User: The target is a putative uroporphyrin-III c-methyltransferase from Lactobacillales.

Target sequence: MTKIKLVRIYEHEQPAGYRILVDRLWPRGKSKKDANLDEWVKEIGPSTELRKWFNHDDTKYPEFRQKYIAELEHNPVTVSFVTRVKDELAKQDVLFLYGAKNKEHNQAVVLKEYVEQRL

Starting nanobody, numbered sequentially along the chain: QVQLVETGGGLVQPGGSLRLSCAASGFDFEYSILGWARQVPGKGLEWVSYIRLNGKTDYQDSVKGRFTISRDNAKSTVYLQMNSLKPEDTAVYYCATGGFGPRSFYGMGSWGQGTQVTVSS

Modelled complex:
């Protein structure tokens, strides 16, 4: 059974799977070769305005989650992204790669929950 | 502004070969997935092939072993080498960037105008 896995791009060990970077900005210090991405879907990431508002402030995470879900609902890329992930899950695990240090409170967590409810 | 210009189509006999080219501009080509789709007469748009950021390639079953996708990041160009062409390959071929898959596009800003490939004896 395949699944969506959240993987911090800076982790030393990287599991096997289809590698999608879901950050809007390229992760600092990673070359294209080292990142070894299958895709970069920066358009699915939170807006610049939302990222600046959140500013890594963990106390804002519950409101960030609601705001990002609202962005996903109105993002023209969302339906196609969910469909693409569903298609790839028929073949292998899909990795949502992200850069944030907080592994529990980041946009990739929200995105994974969002997509899983629509598989 | 994203621009994609396909060239290299034409009329060819069954068993023949063609090489399609797509000149791209207006986006971060080397950080984009690139691919080819085709509009088959009497059928909808279908995926042909895509090439990932890491150079891995994917092909629909009907073209595996006959078609080869490649990219030249220095020239911002993606290619489709089509060998052993069959009448069923007759279509307008489009290059595109963004989410490619059997049933999806995402993040697509542009398609090219397409190039006609006709395989007929």
């Amino acid at each position: 059974m395949t699944k969506i896995k959240l993987v911090r791009i800076y982790e030393h060990e990287q599991p096997a799977g289809y590698r999608i970077l879901v950050d809007r900005l390229w992760p600092r210090g990673k070359s294209k070769k080292d990142a070894n991405l299958d895709e970069w879907v920066k358009e699915i990431g939170p807006s610049t305005e939302l990222r600046k508002w959140f500013n890594h402030d963990d106390t804002k995470y519950p409101e960030f989650r609601q705001k990002y879900i609202a962005e996903l609902e109105h993002n023209p890329v969302t339906v196609s992204f969910v469909t693409r992930v569903k298609d790839e899950l028929a073949k292998q695990d899909v990795l949502f790669l992200y850069g944030a240090k907080n592994k529990e409170h980041n946009q990739a967590v929200v995105l994974k929950e969002y997509v899983e409810q629509r598989l | 502004q994203v621009q994609l210009v396909e060239t290299g189509g034409g009329l060819v006999q069954p068993g023949g070969s063609l090489r399609l080219s797509c000149a791209a501009s207006g986006f971060d080509f080397e950080y984009s997935i690139l691919g080819w789709a085709r509009q088959v007469p009497g059928k909808g748009l279908e995926w042909v092939s895509y090439i990932r950021l890491n150079g891995k390639t994917d092909y629909q079953d009907s073209v595996k072993g006959r078609f080869t996708i490649s990219r030249d990041n220095a020239k911002s160009t993606v290619y489709l080498q089509m060998n052993s062409l069959k009448p069923e390959d007759t279509a307008v071929y489009y290059c595109a960037t963004g989410g490619f898959g059997p049933r999806s596009f995402y993040g697509m800003g542009s398609w090219g105008q397409g190039t006609q490939v006709t395989v007929s004896s």

Expert: All the structures and binding outcomes discussed here come from computation, not from measurement.

User: The first mutant combines L53A and R103K. The binder's Leu53, in CDR2, lies against the target's Leu37 and Glu39 and shares a backbone hydrogen bond with Asp38. Arg103, in CDR3, forms a salt bridge with the target's Asp87. What happens?

Expert: It scores far below the starting design, which remains the parent. Ala53 keeps the backbone bond but loses the side-chain packing, and Lys103 finds no stable partner despite its positive charge. Either loss could be responsible.

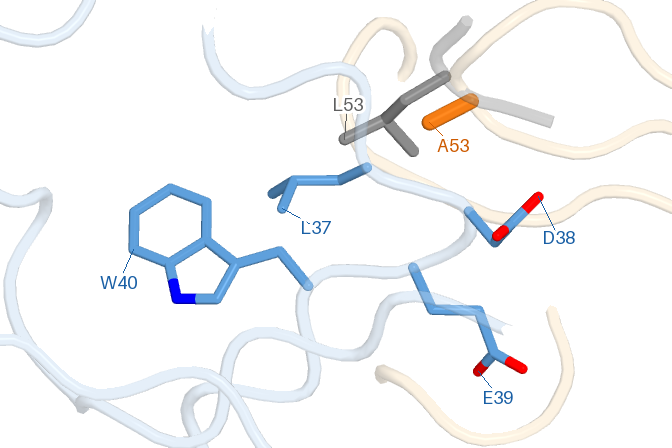
L53A beside the target's Leu37, Asp38, Glu39 and Trp40, with the old side chain gray, the new one orange and target residues blue. Only one of the repeated predictions is pictured each time, with dashes for its possible hydrogen bonds; the description keeps to bonds found in a majority of the models.

User: What about R52S? Arg52, in CDR2, rests against the target's Tyr18 and forms a salt bridge with Asp38.

Expert: Predicted binding is reduced, so the parent stays. Ser52 only touches Asp38. The binder's Lys56 picks up a salt bridge to that aspartate, but apparently this does not make up for the arginine here.

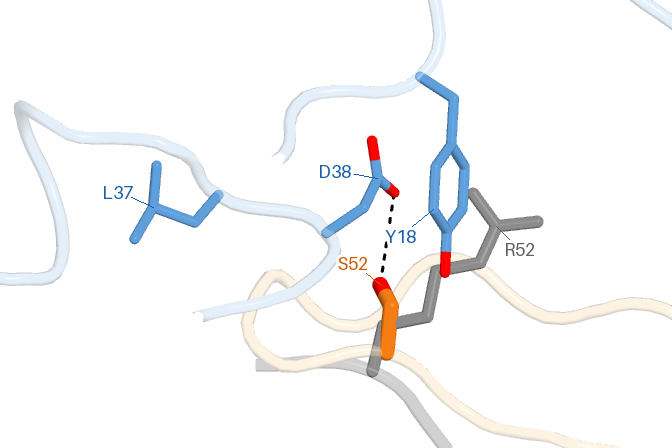
R52S with the target's Tyr18, Leu37 and Asp38.

User: Next come I33V and G99L. Ile33, in CDR1, contacts the target's Glu39, which Gly99 in CDR3 only grazes.

Expert: This mutant scores above the parent and replaces it. Val33 keeps the Glu39 contact, while Leu99 reaches the target's Val41 and Ser80. The binder's Tyr106 also gains contacts with Thr83 and Asp87. A nonpolar side chain filling space that glycine left empty is a plausible reason, though the two mutations are not separated.

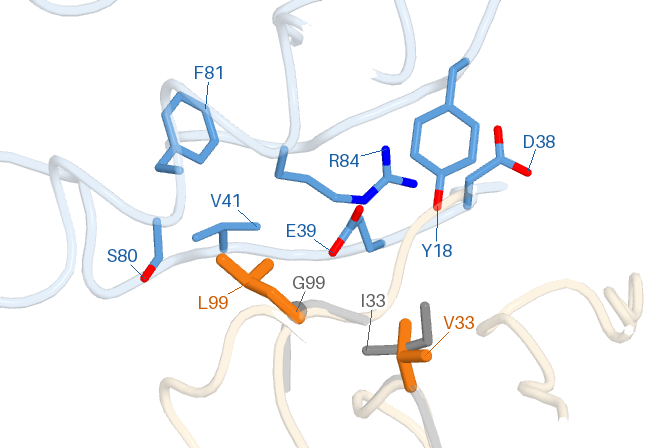
G99L and I33V near the target's Glu39, Val41, Ser80, Phe81 and Arg84.

User: And G101S with R103S? In CDR3, Gly101 brushes the target's Arg84, and Arg103 lies against Asp87 in a salt bridge.

Expert: Predicted binding is essentially unchanged, and neither mutation is kept. Both serines hydrogen-bond to Asp87, while the binder's Tyr106 loses contacts with Thr83, Arg84 and Asp87. The gains and losses may cancel.

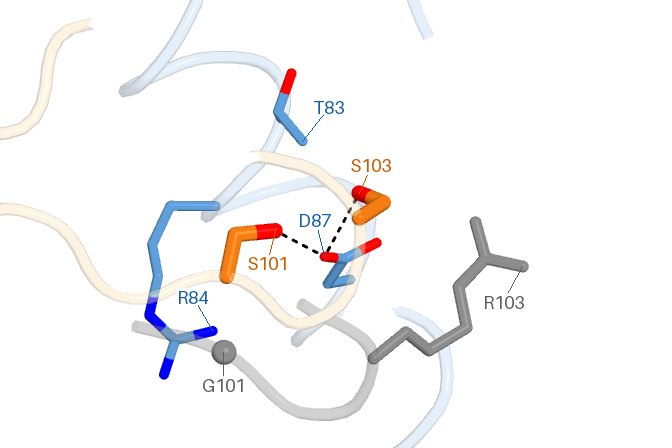
R103S and G101S by the target's Thr83, Arg84 and Asp87, with the old binder overlaid on the new pose.

User: How does R103S do alone, at that same salt bridge with the target's Asp87?

Expert: It scores level with the parent, so Arg103 stays. Ser103 hydrogen-bonds to Asp87, which suggests that a neutral polar contact can stand in for the charge pair.

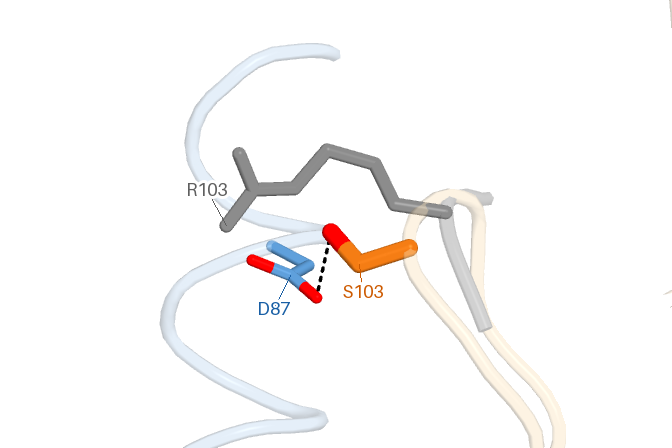
R103S and the target's Asp87.

User: Now take P102W and Y106K, both in CDR3. Pro102 sits against the target's Asp87 and Lys91. Tyr106 contacts Thr83, Arg84 and Asp87, and hydrogen-bonds to Asp87 and, through its backbone, to Ser80.

Expert: Predicted binding is improved, and both mutations go forward. Trp102 makes a backbone hydrogen bond to Asp87, while Lys106 just skims Thr83. Elsewhere, the binder's Tyr50 bonds to Glu88 and Asn54 to the backbone of Asn36, but Arg103 loses its salt bridge and Arg52 ends up near the target's positive Lys91. The benefit may come from this wider resettling, and neither mutation can be credited alone.

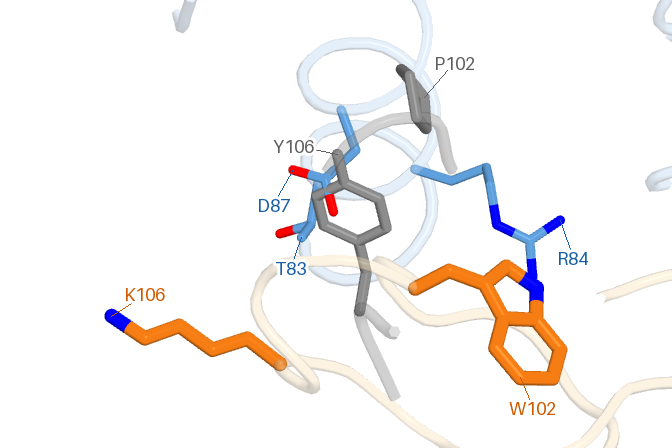
Y106K and P102W by the target's Thr83, Arg84 and Asp87, with the old binder overlaid on the new pose.

User: What do V33Y and R103K do? Val33 touches the target's Glu39. Arg103 now has a backbone hydrogen bond to Asp87 and lies against the like-charged Lys91.

Expert: The mutant falls far below the parent and is dropped. Tyr33 still touches Glu39, but Lys103 has no lasting contact, and the newly gained bonds from the binder's Tyr50 and Asn54 disappear. The bulky ring could be displacing the binder, or the lysine could be at fault.

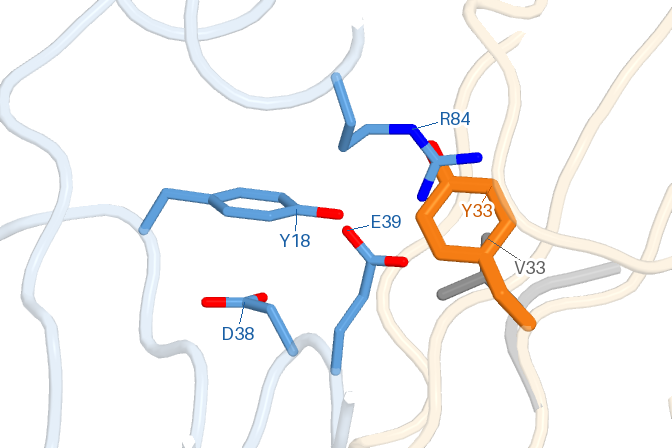
V33Y with the target's Tyr18, Asp38, Glu39 and Arg84.

User: What does R52S do in the current parent? Arg52 still contacts the target's Tyr18 and pairs with Asp38, and it sits near Lys91.

Expert: This time it scores above the parent, and Ser52 is carried forward. The serine hydrogen-bonds to Asp38. The binder's framework Trp47 meets Lys91, Tyr50 settles against Tyr18, and Lys56 bonds to the backbone of Gly17. Removing the arginine probably relieves repulsion from Lys91 and makes room for its neighbors. That repulsion appeared only after the CDR3 changes, which may be why the same mutation hurt earlier.

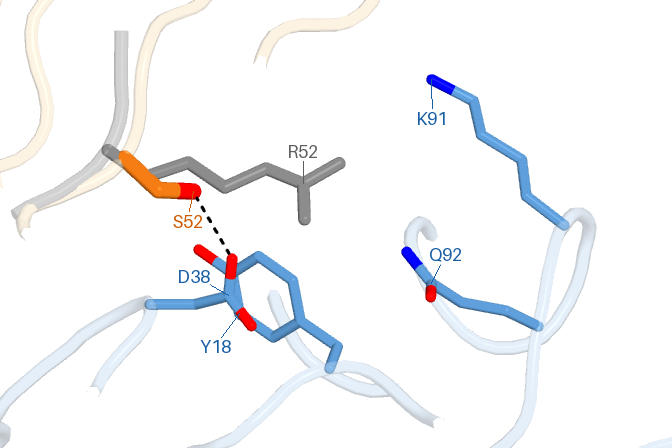
R52S among the target's Tyr18, Asp38, Lys91 and Gln92.

User: How about N54H? Asn54, in CDR2, nestles against the target's Asn36 and Leu37, hydrogen-bonding to both backbones and to the Asn36 side chain.

Expert: Predicted binding is reduced, and Asn54 stays. His54 bonds to Asn36 and Asp38 and keeps the backbone-to-backbone link with Leu37, but its side chain no longer bonds to the target's backbone. The compact amide seems to fit this loop better than a ring does.

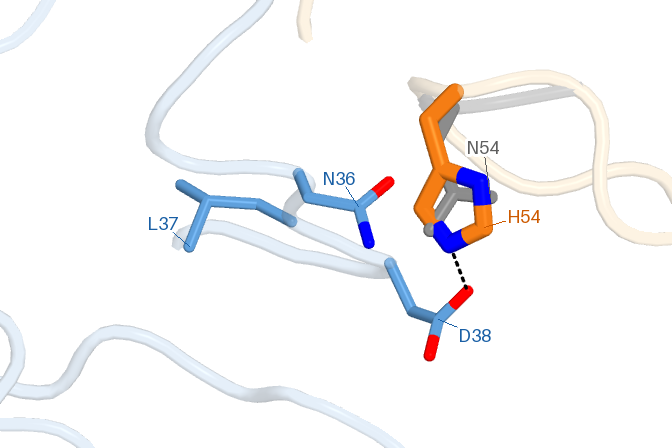
N54H against the target's Asn36, Leu37 and Asp38.

User: Suppose N54S is paired with K56V. Asn54 holds the target's Asn36 and Leu37, while Lys56 bonds to the Gly17 backbone and forms a salt bridge with Asp38.

Expert: The pair scores below the parent and is not kept. Ser54 retains the backbone link to Leu37 and bonds to Asp38, but lets go of Asn36. Val56 touches Asp38 with no charge to offer it. Lost polar contacts at either position could explain the drop.

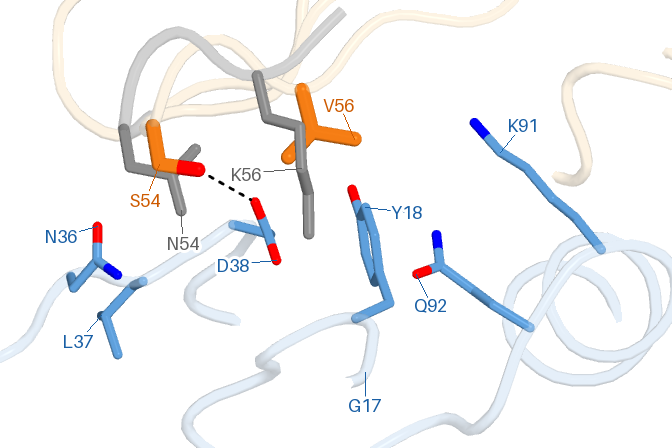
N54S and K56V near the target's Gly17, Asn36, Leu37 and Asp38.

User: And S52T? Ser52 touches and hydrogen-bonds to the target's Asp38.

Expert: There is no real change in predicted binding, so the serine remains. Thr52 keeps the bond and also touches Tyr18. A small hydroxyl side chain of either shape appears to suit the site.

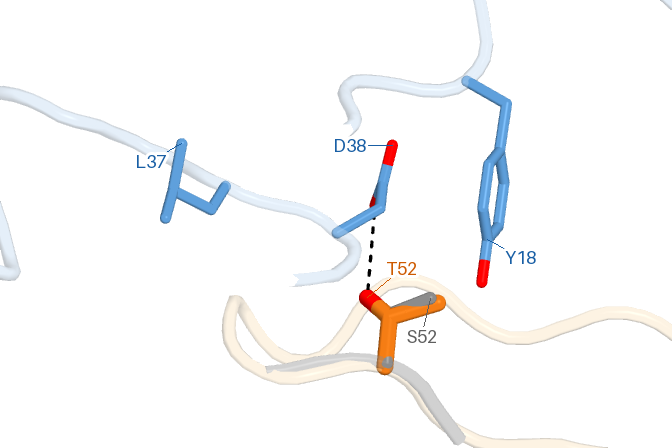
S52T with the target's Tyr18, Leu37 and Asp38.

User: What about S52D, at that same hydrogen bond to the target's Asp38?

Expert: Predicted binding is sharply reduced, and the parent stands. Asp52 puts a negative charge beside Asp38 and the hydrogen bond is gone. The binder's Trp47 and Tyr50 lose their contacts with Lys91 and Tyr18, and Asn54 loses its backbone link to Leu37. Repulsion likely unsettles this whole patch.

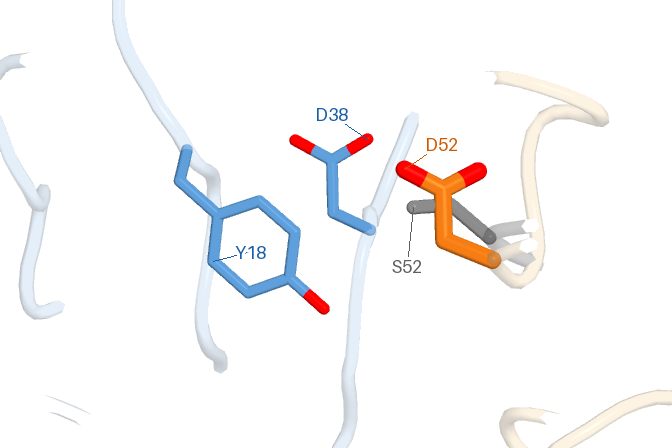
S52D beside the target's Tyr18 and Asp38.

User: Next is Y31A. Tyr31, in CDR1, lies against the target's Trp26, Lys32 and Trp40.

Expert: It scores about the same as the parent, which is retained. Ala31 makes no persistent contact, and the binder's Glu30 loses a backbone bond to Lys32. The aromatic packing evidently adds little to the prediction, for reasons the contacts do not reveal.

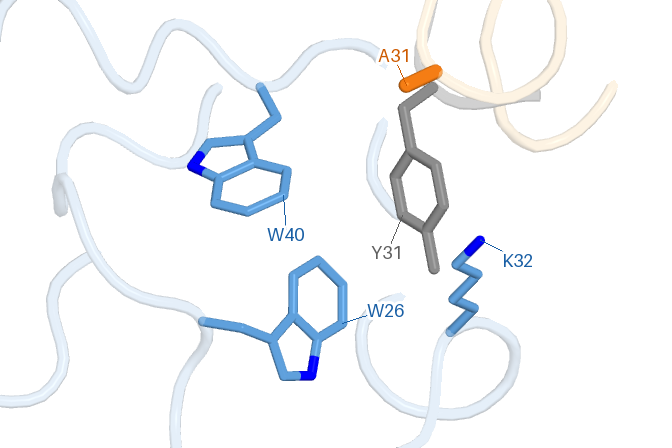
Y31A with the target's Trp26, Lys32 and Trp40.

User: What happens with Y50D and N54V? Tyr50, in CDR2, rests on the target's Tyr18 and hydrogen-bonds to Glu88. Asn54 makes its bonds to Asn36 and Leu37.

Expert: This mutant lands far below the parent and is set aside. Asp50 has no stable contact, and Val54 merely touches Asn36. The binder's Ser52 and Leu53 also lose their hydrogen bonds to Asp38. CDR2 seems to lose much of its hold, though the blame cannot be divided between the mutations.

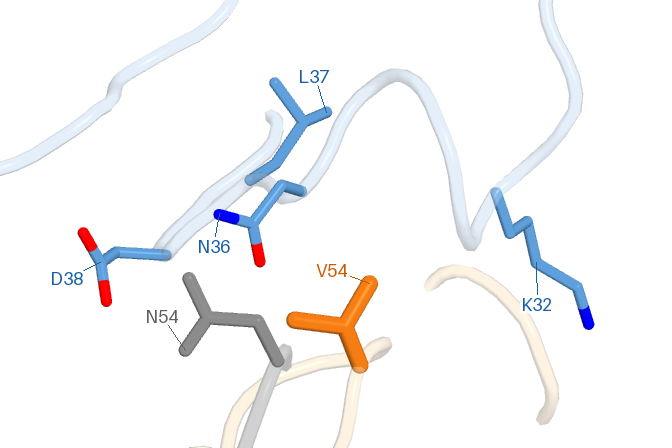
N54V near the target's Lys32, Asn36, Leu37 and Asp38.

User: And Y50W with F100K? Tyr50 has its contacts with the target's Tyr18 and Glu88, and Phe100, in CDR3, makes a backbone hydrogen bond to Arg84.

Expert: Predicted binding is greatly reduced, so neither is adopted. Trp50 still meets Tyr18 but does not bond to Glu88. Lys100 has no steady partner, and the binder's Gly98 also loses its backbone bond to Arg84. The missing hydroxyl, the larger ring or a positive charge near Arg84 could each contribute.

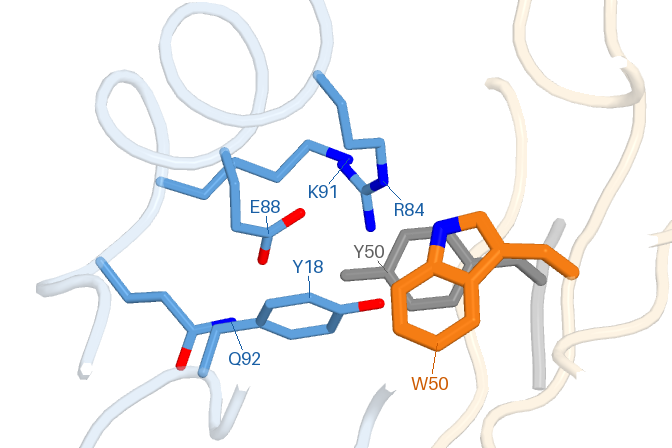
Y50W among the target's Tyr18, Arg84, Glu88, Lys91 and Gln92.

User: Consider G101D with R103K. Gly101 lightly touches the target's Thr83, Arg84 and Asp87. Arg103 contacts Asp87 and Ala90, with a backbone bond to Asp87.

Expert: The mutant scores well below the parent, by a large margin, and is discarded. Asp101 meets Thr83, and Lys103 forms a salt bridge with Asp87 but sits near the positive Lys91. The binder's Trp47 and Tyr50 come away from Lys91 and Tyr18, suggesting a shift that the salt bridge cannot repay.

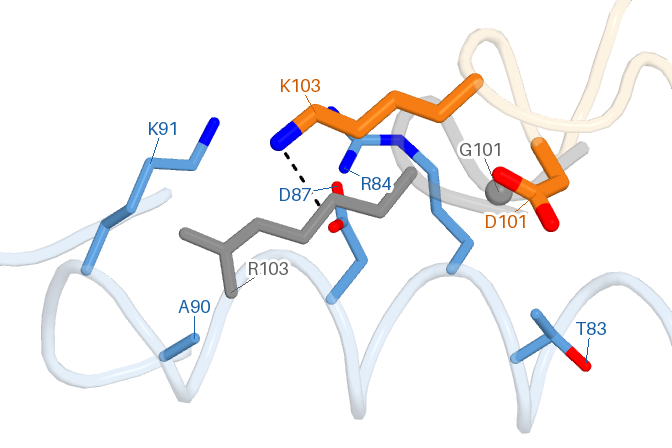
R103K and G101D by the target's Thr83, Arg84, Asp87, Ala90 and Lys91.

User: What does G101D do by itself, where the glycine skims the target's Thr83, Arg84 and Asp87?

Expert: Predicted binding is again heavily reduced, so Gly101 stays. Asp101 presses against Thr83 and the like-charged Asp87, and the same Trp47 and Tyr50 contacts are lost. The aspartate is therefore enough to cause a large drop. Since serine was tolerated here in an earlier mutant, charge is a likelier cause than simply having a side chain.

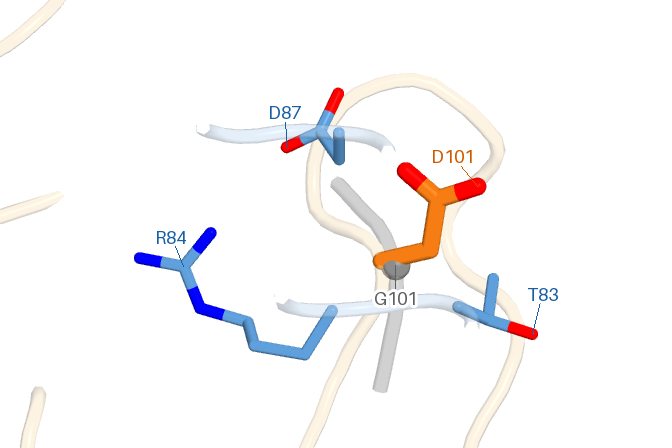
G101D with the target's Thr83, Arg84 and Asp87.

User: How about S104E? Ser104, in CDR3, has only glancing contact with the target's Thr83 and Asp87.

Expert: It scores below the parent and is not carried forward. Glu104 brushes Thr83, Lys86 and Asp87 without forming a salt bridge. Another acid near Asp87 may be unfavorable, but such faint contacts do not settle the cause.

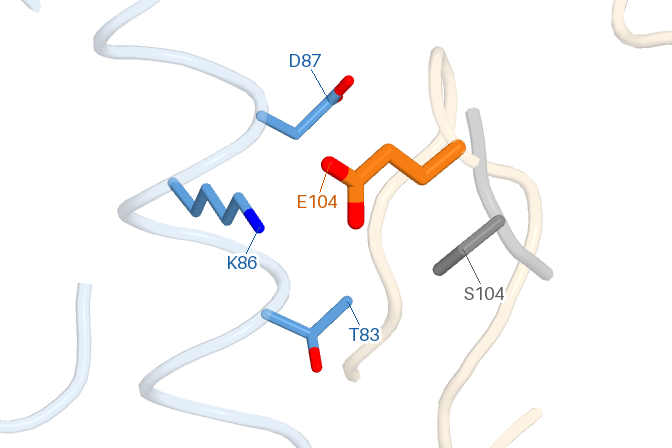
S104E near the target's Thr83, Lys86 and Asp87.

User: And Y31F with F100Q? Tyr31 lies against the target's Trp26, Lys32 and Trp40, and Phe100 has its backbone bond to Arg84.

Expert: Predicted binding is effectively unchanged, and the parent is kept. Phe31 preserves the tyrosine's packing. Gln100 only grazes Arg84, while the binder's Arg103 regains a salt bridge with Asp87. Position 100 apparently does not need an aromatic ring, although that new bridge could mask a loss.

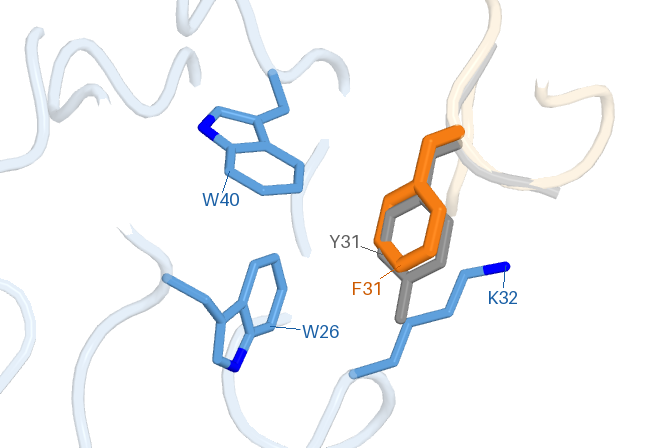
Y31F with the target's Trp26, Lys32 and Trp40.

User: Which design comes out best overall?

Expert: The one carrying I33V, R52S, G99L, P102W and Y106K. It scores far above the starting design, and its interface is predicted with confidence.

Its sequence is: QVQLVETGGGLVQPGGSLRLSCAASGFDFEYSVLGWARQVPGKGLEWVSYISLNGKTDYQDSVKGRFTISRDNAKSTVYLQMNSLKPEDTAVYYCATGLFGWRSFKGMGSWGQGTQVTVSS

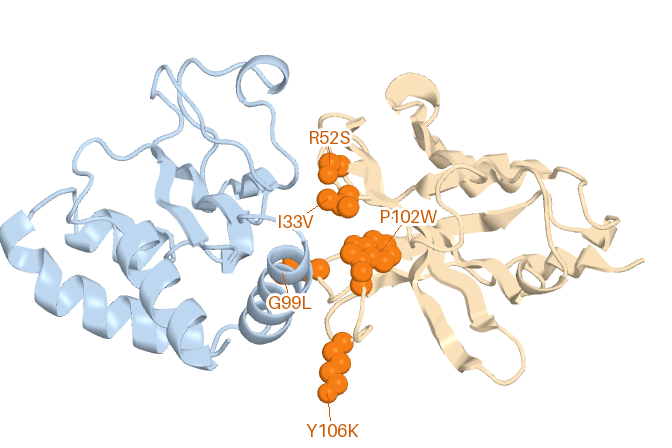
The whole final complex, with the target pale blue, the binder pale orange and the side chains that differ from the start as orange spheres.

User: What does this target want from a binder?

Expert: The predictions favor a hold on two areas. One is the target's loop from Asn36 to Glu39, along with nearby Tyr18, which CDR2 engages. There the preferred binder has Tyr50 reaching Tyr18 and Glu88, Leu53 lying along the loop, Asn54 bonding to its backbone and Lys56 pairing with Asp38. Of these, only Asn54 is tested alone. Position 52 does best with serine or threonine once CDR3 is remodelled, though arginine beats serine in the starting design.

The other is the target's helix from Ser80 to Lys91, which CDR3 holds largely through backbone hydrogen bonds. The favored design sets a nonpolar Leu99 against Val41, Ser80, Phe81 and Arg84, and keeps position 101 small and uncharged. Leu99 arrives together with Val33, and Trp102 with Lys106, so each is supported only as part of a pair. The ring at position 31 looks dispensable, and position 103 accepts serine in the earlier parent where it is tried.

Above all, the predictions disfavor acidic side chains near the target's Asp38 and Asp87, at binder positions 52 and 101 and, less severely, 104. Every mutant that replaces Tyr50 or Asn54 also scores lower, as does every one with Lys103, although the changes at 50 and the lysine at 103 always come with another mutation.